# An antibody Fv against a YCII-related domain

The target is a YCII-related domain-containing protein, and the binder is an antibody Fv. All structures and effects on binding described here are a computational model's plausible guesses, not measurements.

Target sequence: MTQSFFLIQYVQTGSNALREEKRGEHIAYRKGLGEALALAGPLLDDEGRPVGSVIILAAGSKADADRLATGDPFVEAGLLALESIKPMRIAAMVPPRP

Starting design: VH: QVQLQQPGAELVKPGASVKLSCKASGYDFEYVYFHWVKQRPGRGLEWIGRISVNSGRTAYNEKFKSKATLTVDKPSSTAYMALSSLTSADSAVYYCARTDYRLPRYTDYWGQGTTLTVSS VL: QAVVTQESALTTSPGETVTLTCRSSTGVTIKGLIANWVQEKPDHLFTGLIGGNSNRAPGVPARFSGSLIGDKAALTITGGQTEDEAIYFCALQRDAKKVFGGGTKLTVL

The predicted pose of the binder on its target:
Amino acid sequence: MTQSFFLIQYVQTGSNALREEKRGEHIAYRKGLGEALALAGPLLDDEGRPVGSVIILAAGSKADADRLATGDPFVEAGLLALESIKPMRIAAMVPPRP
Amino acid sequence: QVQLQQPGAELVKPGASVKLSCKASGYDFEYVYFHWVKQRPGRGLEWIGRISVNSGRTAYNEKFKSKATLTVDKPSSTAYMALSSLTSADSAVYYCARTDYRLPRYTDYWGQGTTLTVSS
Amino acid sequence: QAVVTQESALTTSPGETVTLTCRSSTGVTIKGLIANWVQEKPDHLFTGLIGGNSNRAPGVPARFSGSLIGDKAALTITGGQTEDEAIYFCALQRDAKKVFGGGTKLTVL
């Protein structure tokens, strides 16, 4: 297989105020990933509060996935810290309902 | 091998300004912070601030916001800290330290420090 | 402003396991913080030991490990050696800003 998927988890290490300030750069980063980005979203605690983030990336290797994941402006700003990268396969995916 | 070179000592008069340097060699200069740390005898370590090489963006300890200005010169691989309006309280050893801010990267590589003496 | 608290001094013996701890005074949980550990030996020799809570720097002996335990960051030295006598600082980071603890003086007797 020449392409694999990687589950990438981040922990939130920054304030919501700084997150809002950097939101535009983060959105541009996410758009620049294009079709490599299979899924993205915040991780929530039981009360629905953000405690991190997850993405699923298509990449040729774990090293490539690492480079893409840590290129997020939120990582440079200290808002997200990379917690893990795990290879995975997508067996099923159902888009969220509107 | 990562190496951070700082001048060993600087002697300046009260009221003056000084620009301390931290020259880096032996590594990728793109995805790092440079941190600056003040150490006075018996007072532990005080974090002054950091600068991201990639973007030039800074974050400061509020205590030092009016005292210190951090810059970086990518062509020379050198980080700088300017200290203004010097007093005897600014006499200390000042360290630069480099951090790769992408996990699973390791800790800071530390310079040997510059001993700043502010004396009339 | 946050205060980071460490034990001021600990004593251990060669071969023993000792754990140094680091806690923030703010309401921010340890999960929202990144902990780094740095060793100071005589003549202001600073060596980074642990970054990103648990990642050991290249060349740092395997007896050093970092972890998060409850509301604290911890540095564990498993099978301590006389050369481990030093001052150990933690730094806790949020919003890319760091706060150093006061340092723990470890004596190995």
């Amino acid at each position: 297989m020449t392409q694999s998927f990687f589950l990438i988890q981040y922990v939130q290490t920054g304030s919501n105020a700084l997150r809002e300030e950097k939101r535009g750069e983060h959105i541009a980063y996410r758009k620049g990933l294009g079709e490599a980005l299979a899924l993205a979203g915040p991780l929530l605690d039981d009360e629905g509060r953000p405690v991190g983030s997850v993405i699923i990336l298509a990449a040729g290797s774990k090293a490539d996935a690492d480079r893409l994941a840590t290129g997020d402006p939120f990582v440079e700003a200290g808002l997200l810290a990379l917690e893990s990268i795990k290879p995975m396969r997508i067996a099923a995916m159902v888009p969220p309902r509107p | 091998q990562v190496q951070l070179q700082q001048p060993g000592a600087e002697l300046v008069k009260p009221g003056a300004s000084v620009k301390l340097s931290c020259k880096a060699s032996g590594y990728d200069f793109e995805y790092v912070y440079f941190h600056w740390v003040k150490q006075r005898p018996g007072r532990g370590l005080e974090w002054i601030g950091r600068i991201s090489v990639n973007s030039g963006r800074t974050a400061y300890n509020e205590k030092f916001k009016s005292k210190a200005t951090l810059t970086v010169d990518k062509p020379s691989s050198t980080a700088y800290m300017a200290l203004s309006s010097l007093t005897s309280a600014d006499s200390a050893v000042y360290y630069c330290a480099r951090t790769d801010y992408r996990l699973p990267r390791y800790t800071d590589y530390w310079g040997q420090g510059t001993t700043l003496t502010v004396s009339s | 402003q946050a205060v980071v608290t460490q034990e001021s001094a600990l004593t251990t013996s060669p071969g023993e396991t000792v754990t140094l701890t680091c806690r923030s005074s703010t309401g921010v949980t340890i999960k929202g913080l990144i902990a780094n550990w740095v060793q100071e030996k005589p003549d202001h020799l600073f060596t980074g030991l642990i970054g990103g809570n648990s990642n050991r720097a290249p060349g740092v002996p395997a007896r050093f490990s970092g972890s998060l335990i409850g509301d604290k960051a911890a540095l564990t030295i498993t099978g301590g050696q006389t050369e481990d006598e030093a001052i150990y600082f933690c730094a806790l980071q949020r919003d890319a800003k760091k706060v150093f603890g006061g340092g723990t003086k470890l004596t190995v007797l």

Numbering is sequential along each chain, following no antibody scheme. In the starting pose, heavy-chain Tyr33, Ser52, Ser55 and Tyr101 surround the target's helical Glu76, with both serines hydrogen-bonding to it. Light-chain Arg94 and Asp95 hold the target loop from Thr13 to Ser15. Each variant is built on the best design so far, the incumbent.

## 1. Heavy-chain arginine 50 to valine and arginine 57 to aspartate

Arg50 grazes target Glu76 and Ala77, while Arg57 forms a salt bridge with target Glu25, close to the like-charged Lys22. Predicted affinity falls sharply relative to the incumbent. No reliable pose emerges, though an aspartate facing Glu25 could turn attraction into repulsion.

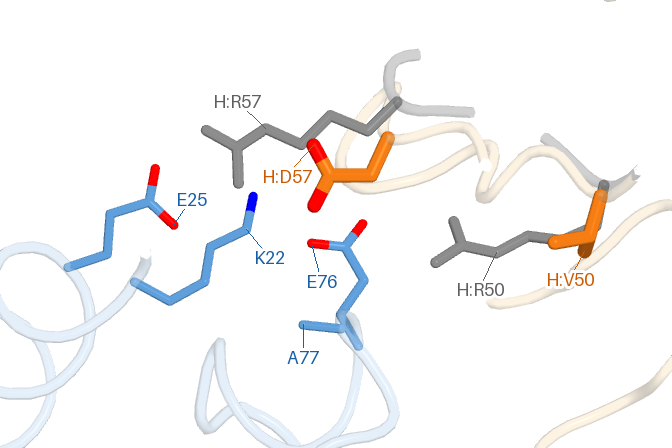
Heavy-chain Val50 and Asp57 (orange) are overlaid on the earlier pose's arginines (gray), near target Lys22, Glu25, Glu76 and Ala77 (blue). Here and below, any dashes link polar atoms that lie close in one sampled model; some don't hold up in repeat predictions, and the text doesn't count them.

## 2. Heavy-chain serine 52 to leucine and arginine 102 to alanine; light-chain glycine 32 to aspartate and arginine 94 to tyrosine

Ser52 hydrogen-bonds to target Glu76, and Arg102 rests on Thr70. Gly32 skims target Gln12 and Thr13, and Arg94 bonds to the Gly14 backbone. Modelled with the target, this variant seems a much weaker binder. Its placement is uncertain, and although lost hydrogen bonds may contribute, no single replacement can be blamed.

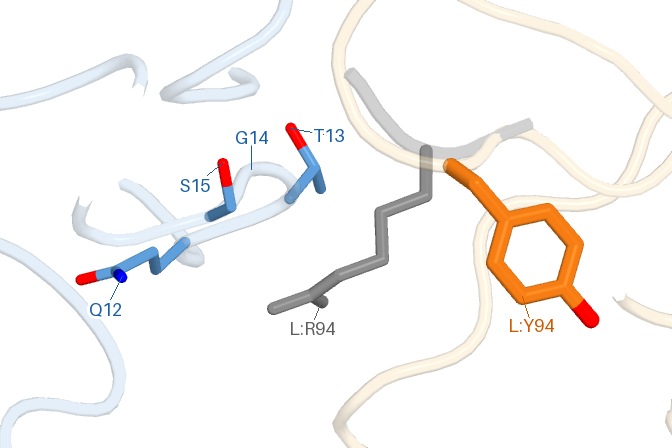
Light-chain arginine 94 to tyrosine is overlaid on the earlier pose beside target Gln12 to Ser15.

## 3. Heavy-chain tyrosine 101 to arginine; light-chain glycine 32 to serine

Tyr101 lies against target Glu76, and Gly32 just reaches Gln12 and Thr13. The predicted effect on binding is a loss. Without a dependable pose, contacts cannot explain it.

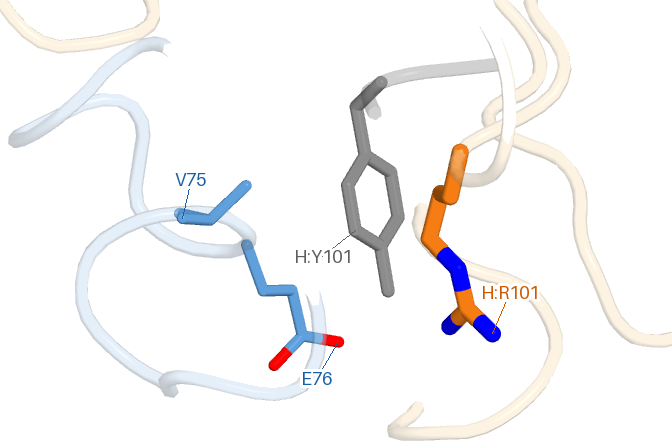
Heavy-chain tyrosine 101 to arginine is overlaid on the earlier pose beside target Val75 and Glu76.

## 4. Heavy-chain arginine 57 to asparagine; light-chain isoleucine 34 to leucine

Arg57 sits by target Glu25 and Lys22, while Ile34 touches Thr13 and Ala81. The replacements leave the predicted hold tighter, and the variant becomes the incumbent. Asn57 only brushes Lys22, and Leu34 keeps the Ala81 contact. Relief of charge repulsion may outweigh the lost salt bridge, or leucine may simply fit better.

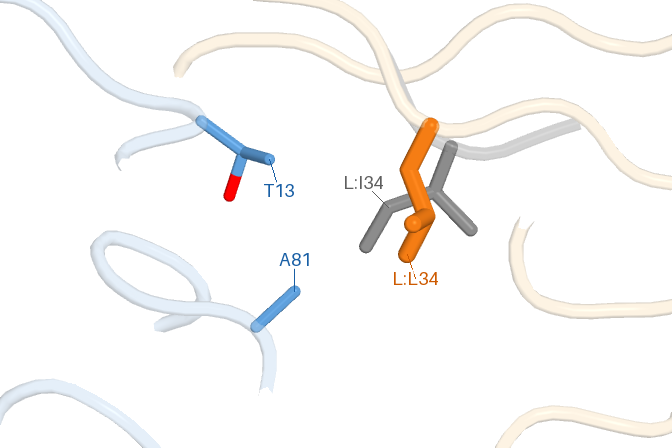
Light-chain isoleucine 34 to leucine appears with target Thr13 and Ala81.

## 5. Heavy-chain tyrosine 101 to lysine

Tyr101 now rests on target Val75 and Glu76. Predicted affinity decreases. Lysine reaches target Thr70 and forms a salt bridge with Glu76, but the pose shifts. Heavy-chain Tyr33 and Ser52 stop packing against Glu76, and heavy-chain Ser55 loses its backbone hydrogen bond to it. The new ion pair apparently fails to repay these losses.

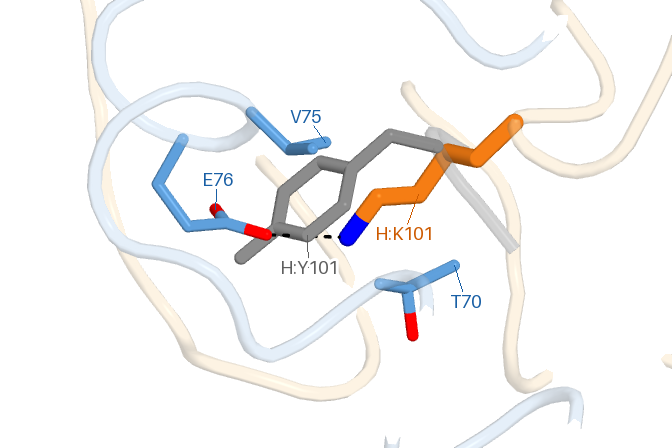
Heavy-chain tyrosine 101 to lysine appears with target Thr70, Val75 and Glu76.

## 6. Heavy-chain tyrosine 101 to lysine; light-chain lysine 31 to leucine

Tyr101 contacts target Val75 and Glu76, while Lys31 grazes Val11 and Gln12. In the modelled complex, the variant looks a far weaker binder. Lys101 makes the same trade around Glu76, and Leu31 meets target Val51. The steeper decline than with Lys101 alone suggests that light-chain position 31 prefers a long, positive side chain.

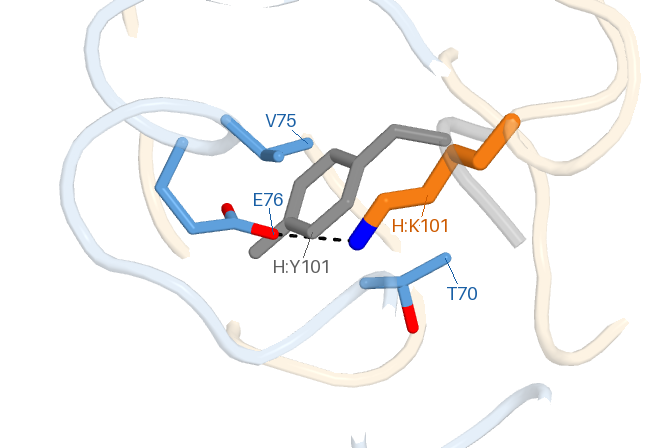
Target Thr70, Val75 and Glu76 are drawn around heavy-chain tyrosine 101 to lysine.

## 7. Heavy-chain arginine 102 to tyrosine

Arg102 lies along the target helix at Arg67 and Thr70. The computed verdict is a large loss of binding, with no trustworthy pose. A rigid, neutral ring may substitute poorly for a flexible cation near the target's acidic Asp66.

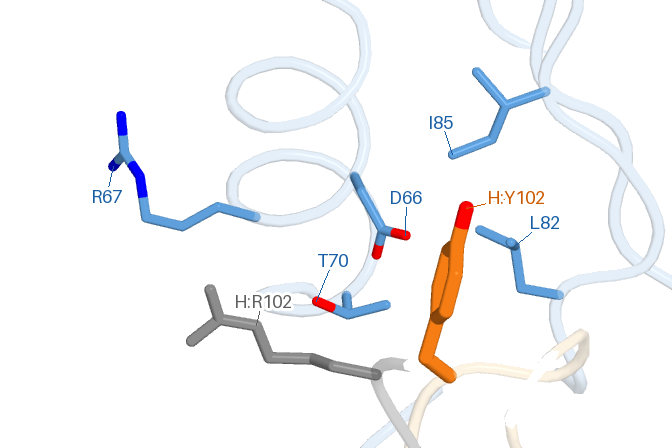
Heavy-chain arginine 102 to tyrosine is overlaid on the earlier pose near target Asp66, Arg67 and Thr70.

## 8. Light-chain arginine 94 to tryptophan

Arg94 leans on target Thr13 and Gly14. The replacement tightens the predicted hold and is carried forward. Trp94 covers the target from Gln12 to Ser15, probably because a flat indole suits the backbone left exposed around a glycine. Light-chain Lys31 also gains contact with target Val11 and a salt bridge to Glu83.

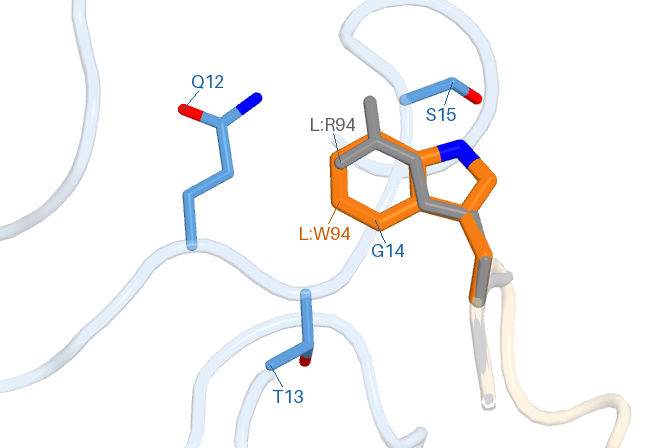
Light-chain arginine 94 to tryptophan appears with target Gln12 to Ser15.

## 9. Heavy-chain arginine 102 to glutamate; light-chain glycine 32 to leucine

Arg102 touches target Thr70, and Gly32 skirts Val11 to Thr13. Expected affinity drops far below the incumbent's, and the pose is unresolved. Charge reversal near target Asp66 is a plausible cause, although the leucine may contribute.

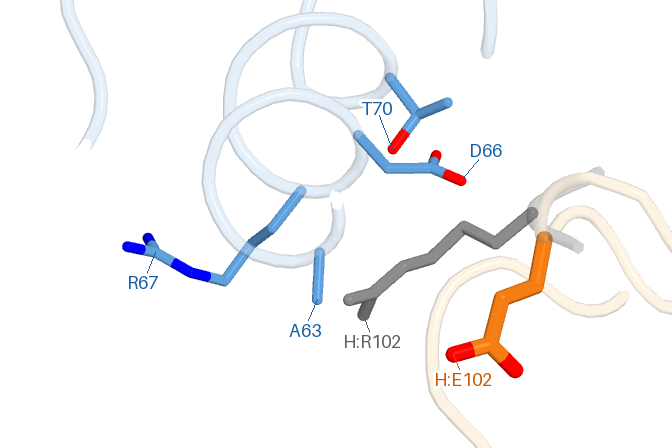
Heavy-chain arginine 102 to glutamate is overlaid on the earlier pose near target Asp66, Arg67 and Thr70.

## 10. Heavy-chain tyrosine 101 to lysine

In the incumbent carrying light-chain Trp94, Tyr101 meets target Thr70 and Val75. The modelled variant appears to bind more weakly. Lysine again pairs with target Glu76 while heavy-chain Tyr33, Ser52 and Ser55 lose contacts there, so the exchange seems to remain unfavorable.

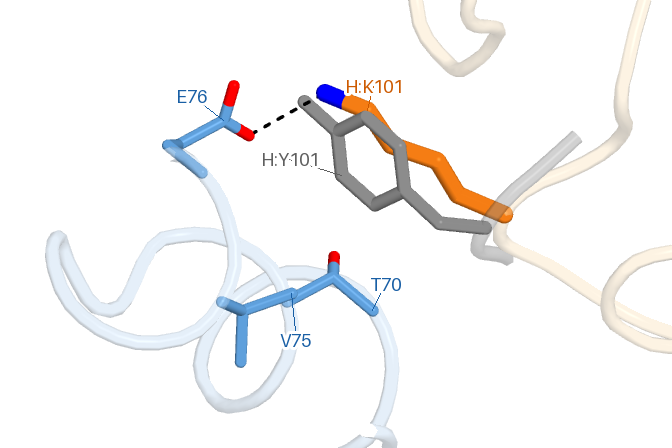
Heavy-chain tyrosine 101 to lysine is shown beside target Thr70, Val75 and Glu76.

## 11. Heavy-chain tyrosine 101 to lysine and arginine 105 to lysine; light-chain lysine 31 to arginine and alanine 96 to glycine

Tyr101 touches target Thr70 and Val75. Arg105 and Lys31 form salt bridges with target Asp66 and Glu83 respectively, and Ala96 brushes Ala77 and Gly78. The prediction is essentially no change in binding, so the incumbent stays.

Both bridges disappear, but Lys101 pairs with target Glu76, and Arg31 with target Asp45, albeit near the like-charged Arg49. Lys105 and Gly96 make only glancing contact. Gains and losses seem to cancel.

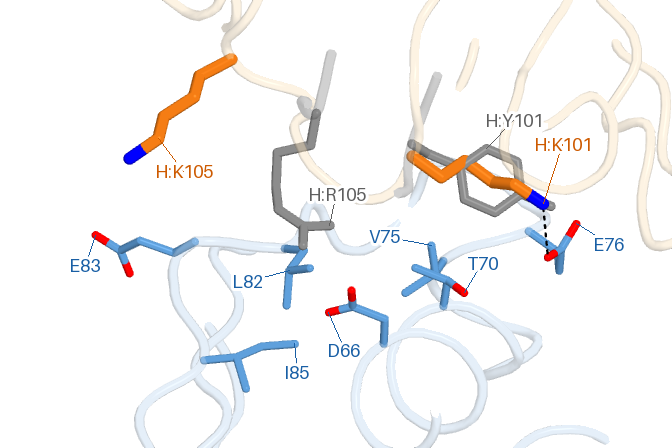
The lysine replacements at heavy-chain positions 101 and 105 appear with target Asp66, Thr70, Glu76 and Glu83.

## 12. Heavy-chain tyrosine 33 to phenylalanine, tyrosine 101 to lysine and arginine 105 to phenylalanine; light-chain glycine 32 to arginine

Tyr33 hydrogen-bonds to the backbone of target Val75, Tyr101 touches Thr70 and Val75, and Arg105 pairs with Asp66. Gly32 scarcely reaches the target. Together the replacements leave the predicted hold tighter, and all four enter the incumbent.

Arg32 lies against target Val11 and Val51 and bonds to the Gln12 backbone. Phe33 keeps a ring against target Glu76 while Lys101 forms its salt bridge, and Phe105 finds no lasting contact. The arginine's reach and the preserved ring packing may offset the lysine's earlier cost, but neither is tested alone.

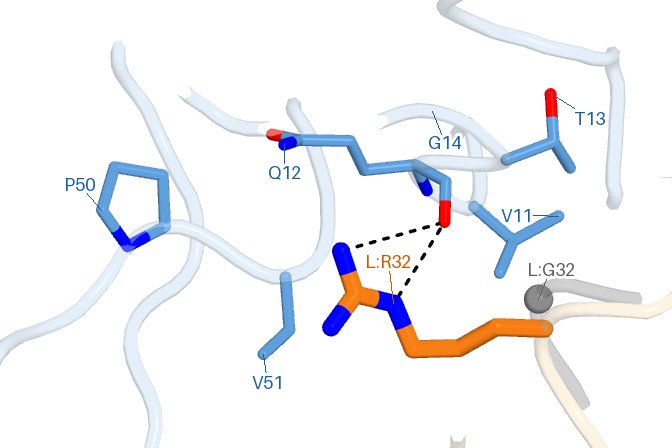
Light-chain glycine 32 to arginine appears with target Val11, Gln12 and Val51.

## 13. Heavy-chain tyrosine 31 to aspartate; light-chain arginine 32 to tryptophan

Tyr31 rests on target Arg67, while Arg32 engages Val11, Gln12 and Val51. Computed affinity decreases steeply. Asp31 merely grazes target Thr70, Trp32 retains only Val51, and light-chain Lys31 loses its bridge to target Glu83. Both sites probably suffer, since aspartate lacks tyrosine's broad face and tryptophan lacks arginine's flexible reach.

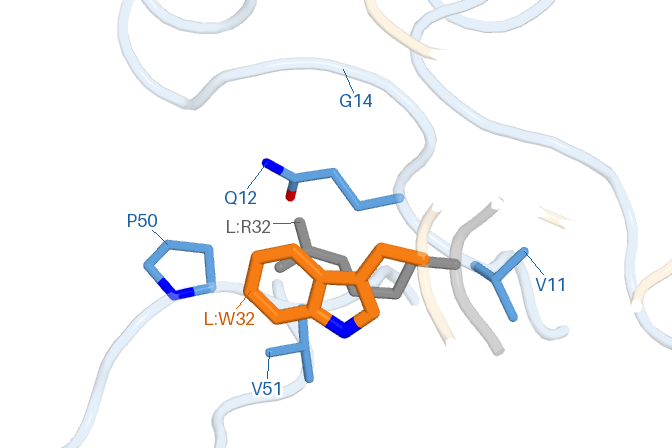
Light-chain arginine 32 to tryptophan appears with target Val11, Gln12 and Val51.

## 14. Light-chain serine 54 to threonine and alanine 57 to valine

Neither original residue contacts the target consistently. Modelled in complex, the variant seems no different as a binder and is not retained. The new side chains also stay clear of the target, which likely explains the indifference.

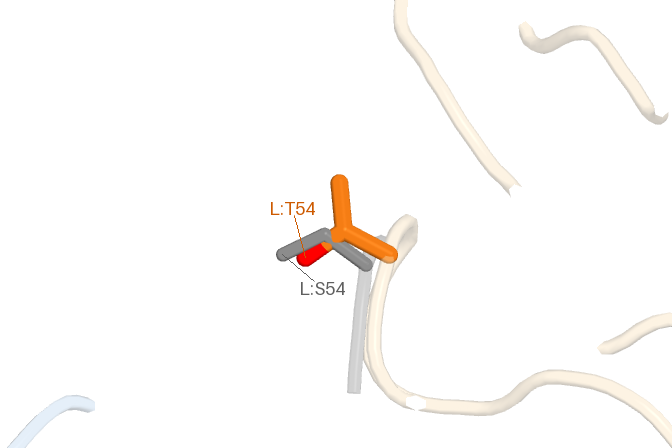
Light-chain serine 54 to threonine is shown with no target residue near enough to draw.

## 15. Light-chain aspartate 95 to asparagine

Asp95 hydrogen-bonds to target Thr13 and Ser15 and touches Gly14 and Leu18. The computed verdict is little change in binding, and aspartate stays. Asparagine gives up the Gly14 contact and the bond to the Ser15 side chain, but still bonds to the Thr13 and Ser15 backbone. Backbone recognition appears to matter more than charge here.

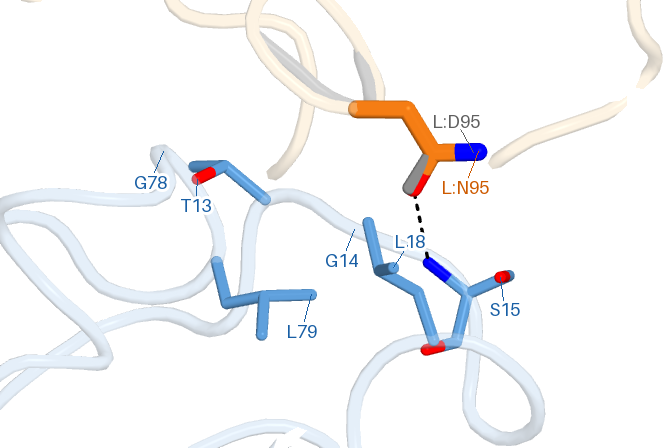
Light-chain aspartate 95 to asparagine appears with target Thr13, Gly14, Ser15 and Leu18.

## 16. Heavy-chain phenylalanine 33 to tryptophan, asparagine 57 to leucine and tyrosine 106 to asparagine; light-chain alanine 57 to valine

Phe33 presses on target Glu76, which Asn57 only skims. Tyr106 touches target Ala81 and bonds to the Leu82 backbone, while Ala57 lies outside the interface. The predicted hold remains about as it was, and the incumbent stands.

Trp33 meets target Val75, and Leu57 covers Glu76 and Ala77, while Asn106 and Val57 make no stable contact. New packing, including heavy-chain Phe105 on target Ala81, may compensate for the lost tyrosine.

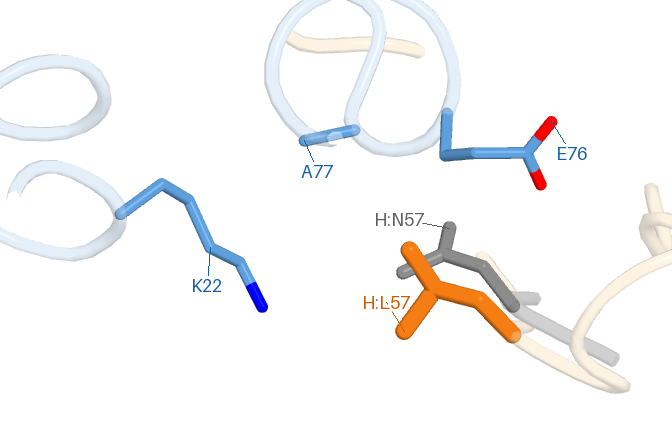
Heavy-chain asparagine 57 to leucine appears with target Lys22, Glu76 and Ala77.

## What the target favors

Variant 12 is the best design, with a confidently modelled interface and predicted binding far stronger than at the start. It carries heavy-chain Phe33, Asn57, Lys101 and Phe105, and light-chain Arg32, Leu34 and Trp94.

Final design: VH: QVQLQQPGAELVKPGASVKLSCKASGYDFEYVFFHWVKQRPGRGLEWIGRISVNSGNTAYNEKFKSKATLTVDKPSSTAYMALSSLTSADSAVYYCARTDKRLPFYTDYWGQGTTLTVSS VL: QAVVTQESALTTSPGETVTLTCRSSTGVTIKRLLANWVQEKPDHLFTGLIGGNSNRAPGVPARFSGSLIGDKAALTITGGQTEDEAIYFCALQWDAKKVFGGGTKLTVL

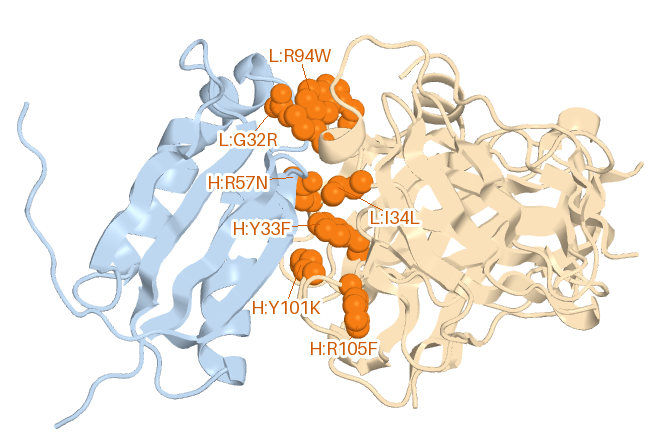
The final complex shows the target in pale blue and the binder in pale orange, with replaced side chains as orange spheres.

On the heavy chain, the predictions favor enclosing target Glu76 with an aromatic ring at position 33 and small hydrogen-bond donors at 52 and 55. They also favor keeping Tyr31 against target Arg67 and Arg102 beside target Asp66.

On the light chain, they favor tryptophan at 94 over the target's Gly14 loop, and aspartate or asparagine at 95 to bond to its backbone. Long, positive side chains suit positions 31 and 32, where they reach target Glu83, Val11 and Val51, with Leu34 packing alongside.

The predictions discourage replacing heavy-chain Arg102, since every variant that does so fares much worse. Lysine at heavy-chain 101 is unfavorable alone, despite its salt bridge, and is accommodated only with certain other replacements. More tentatively, because the evidence comes from combined changes, they argue against aspartate at heavy-chain 31 or 57 and bulky hydrophobic residues at light-chain 31 or 32.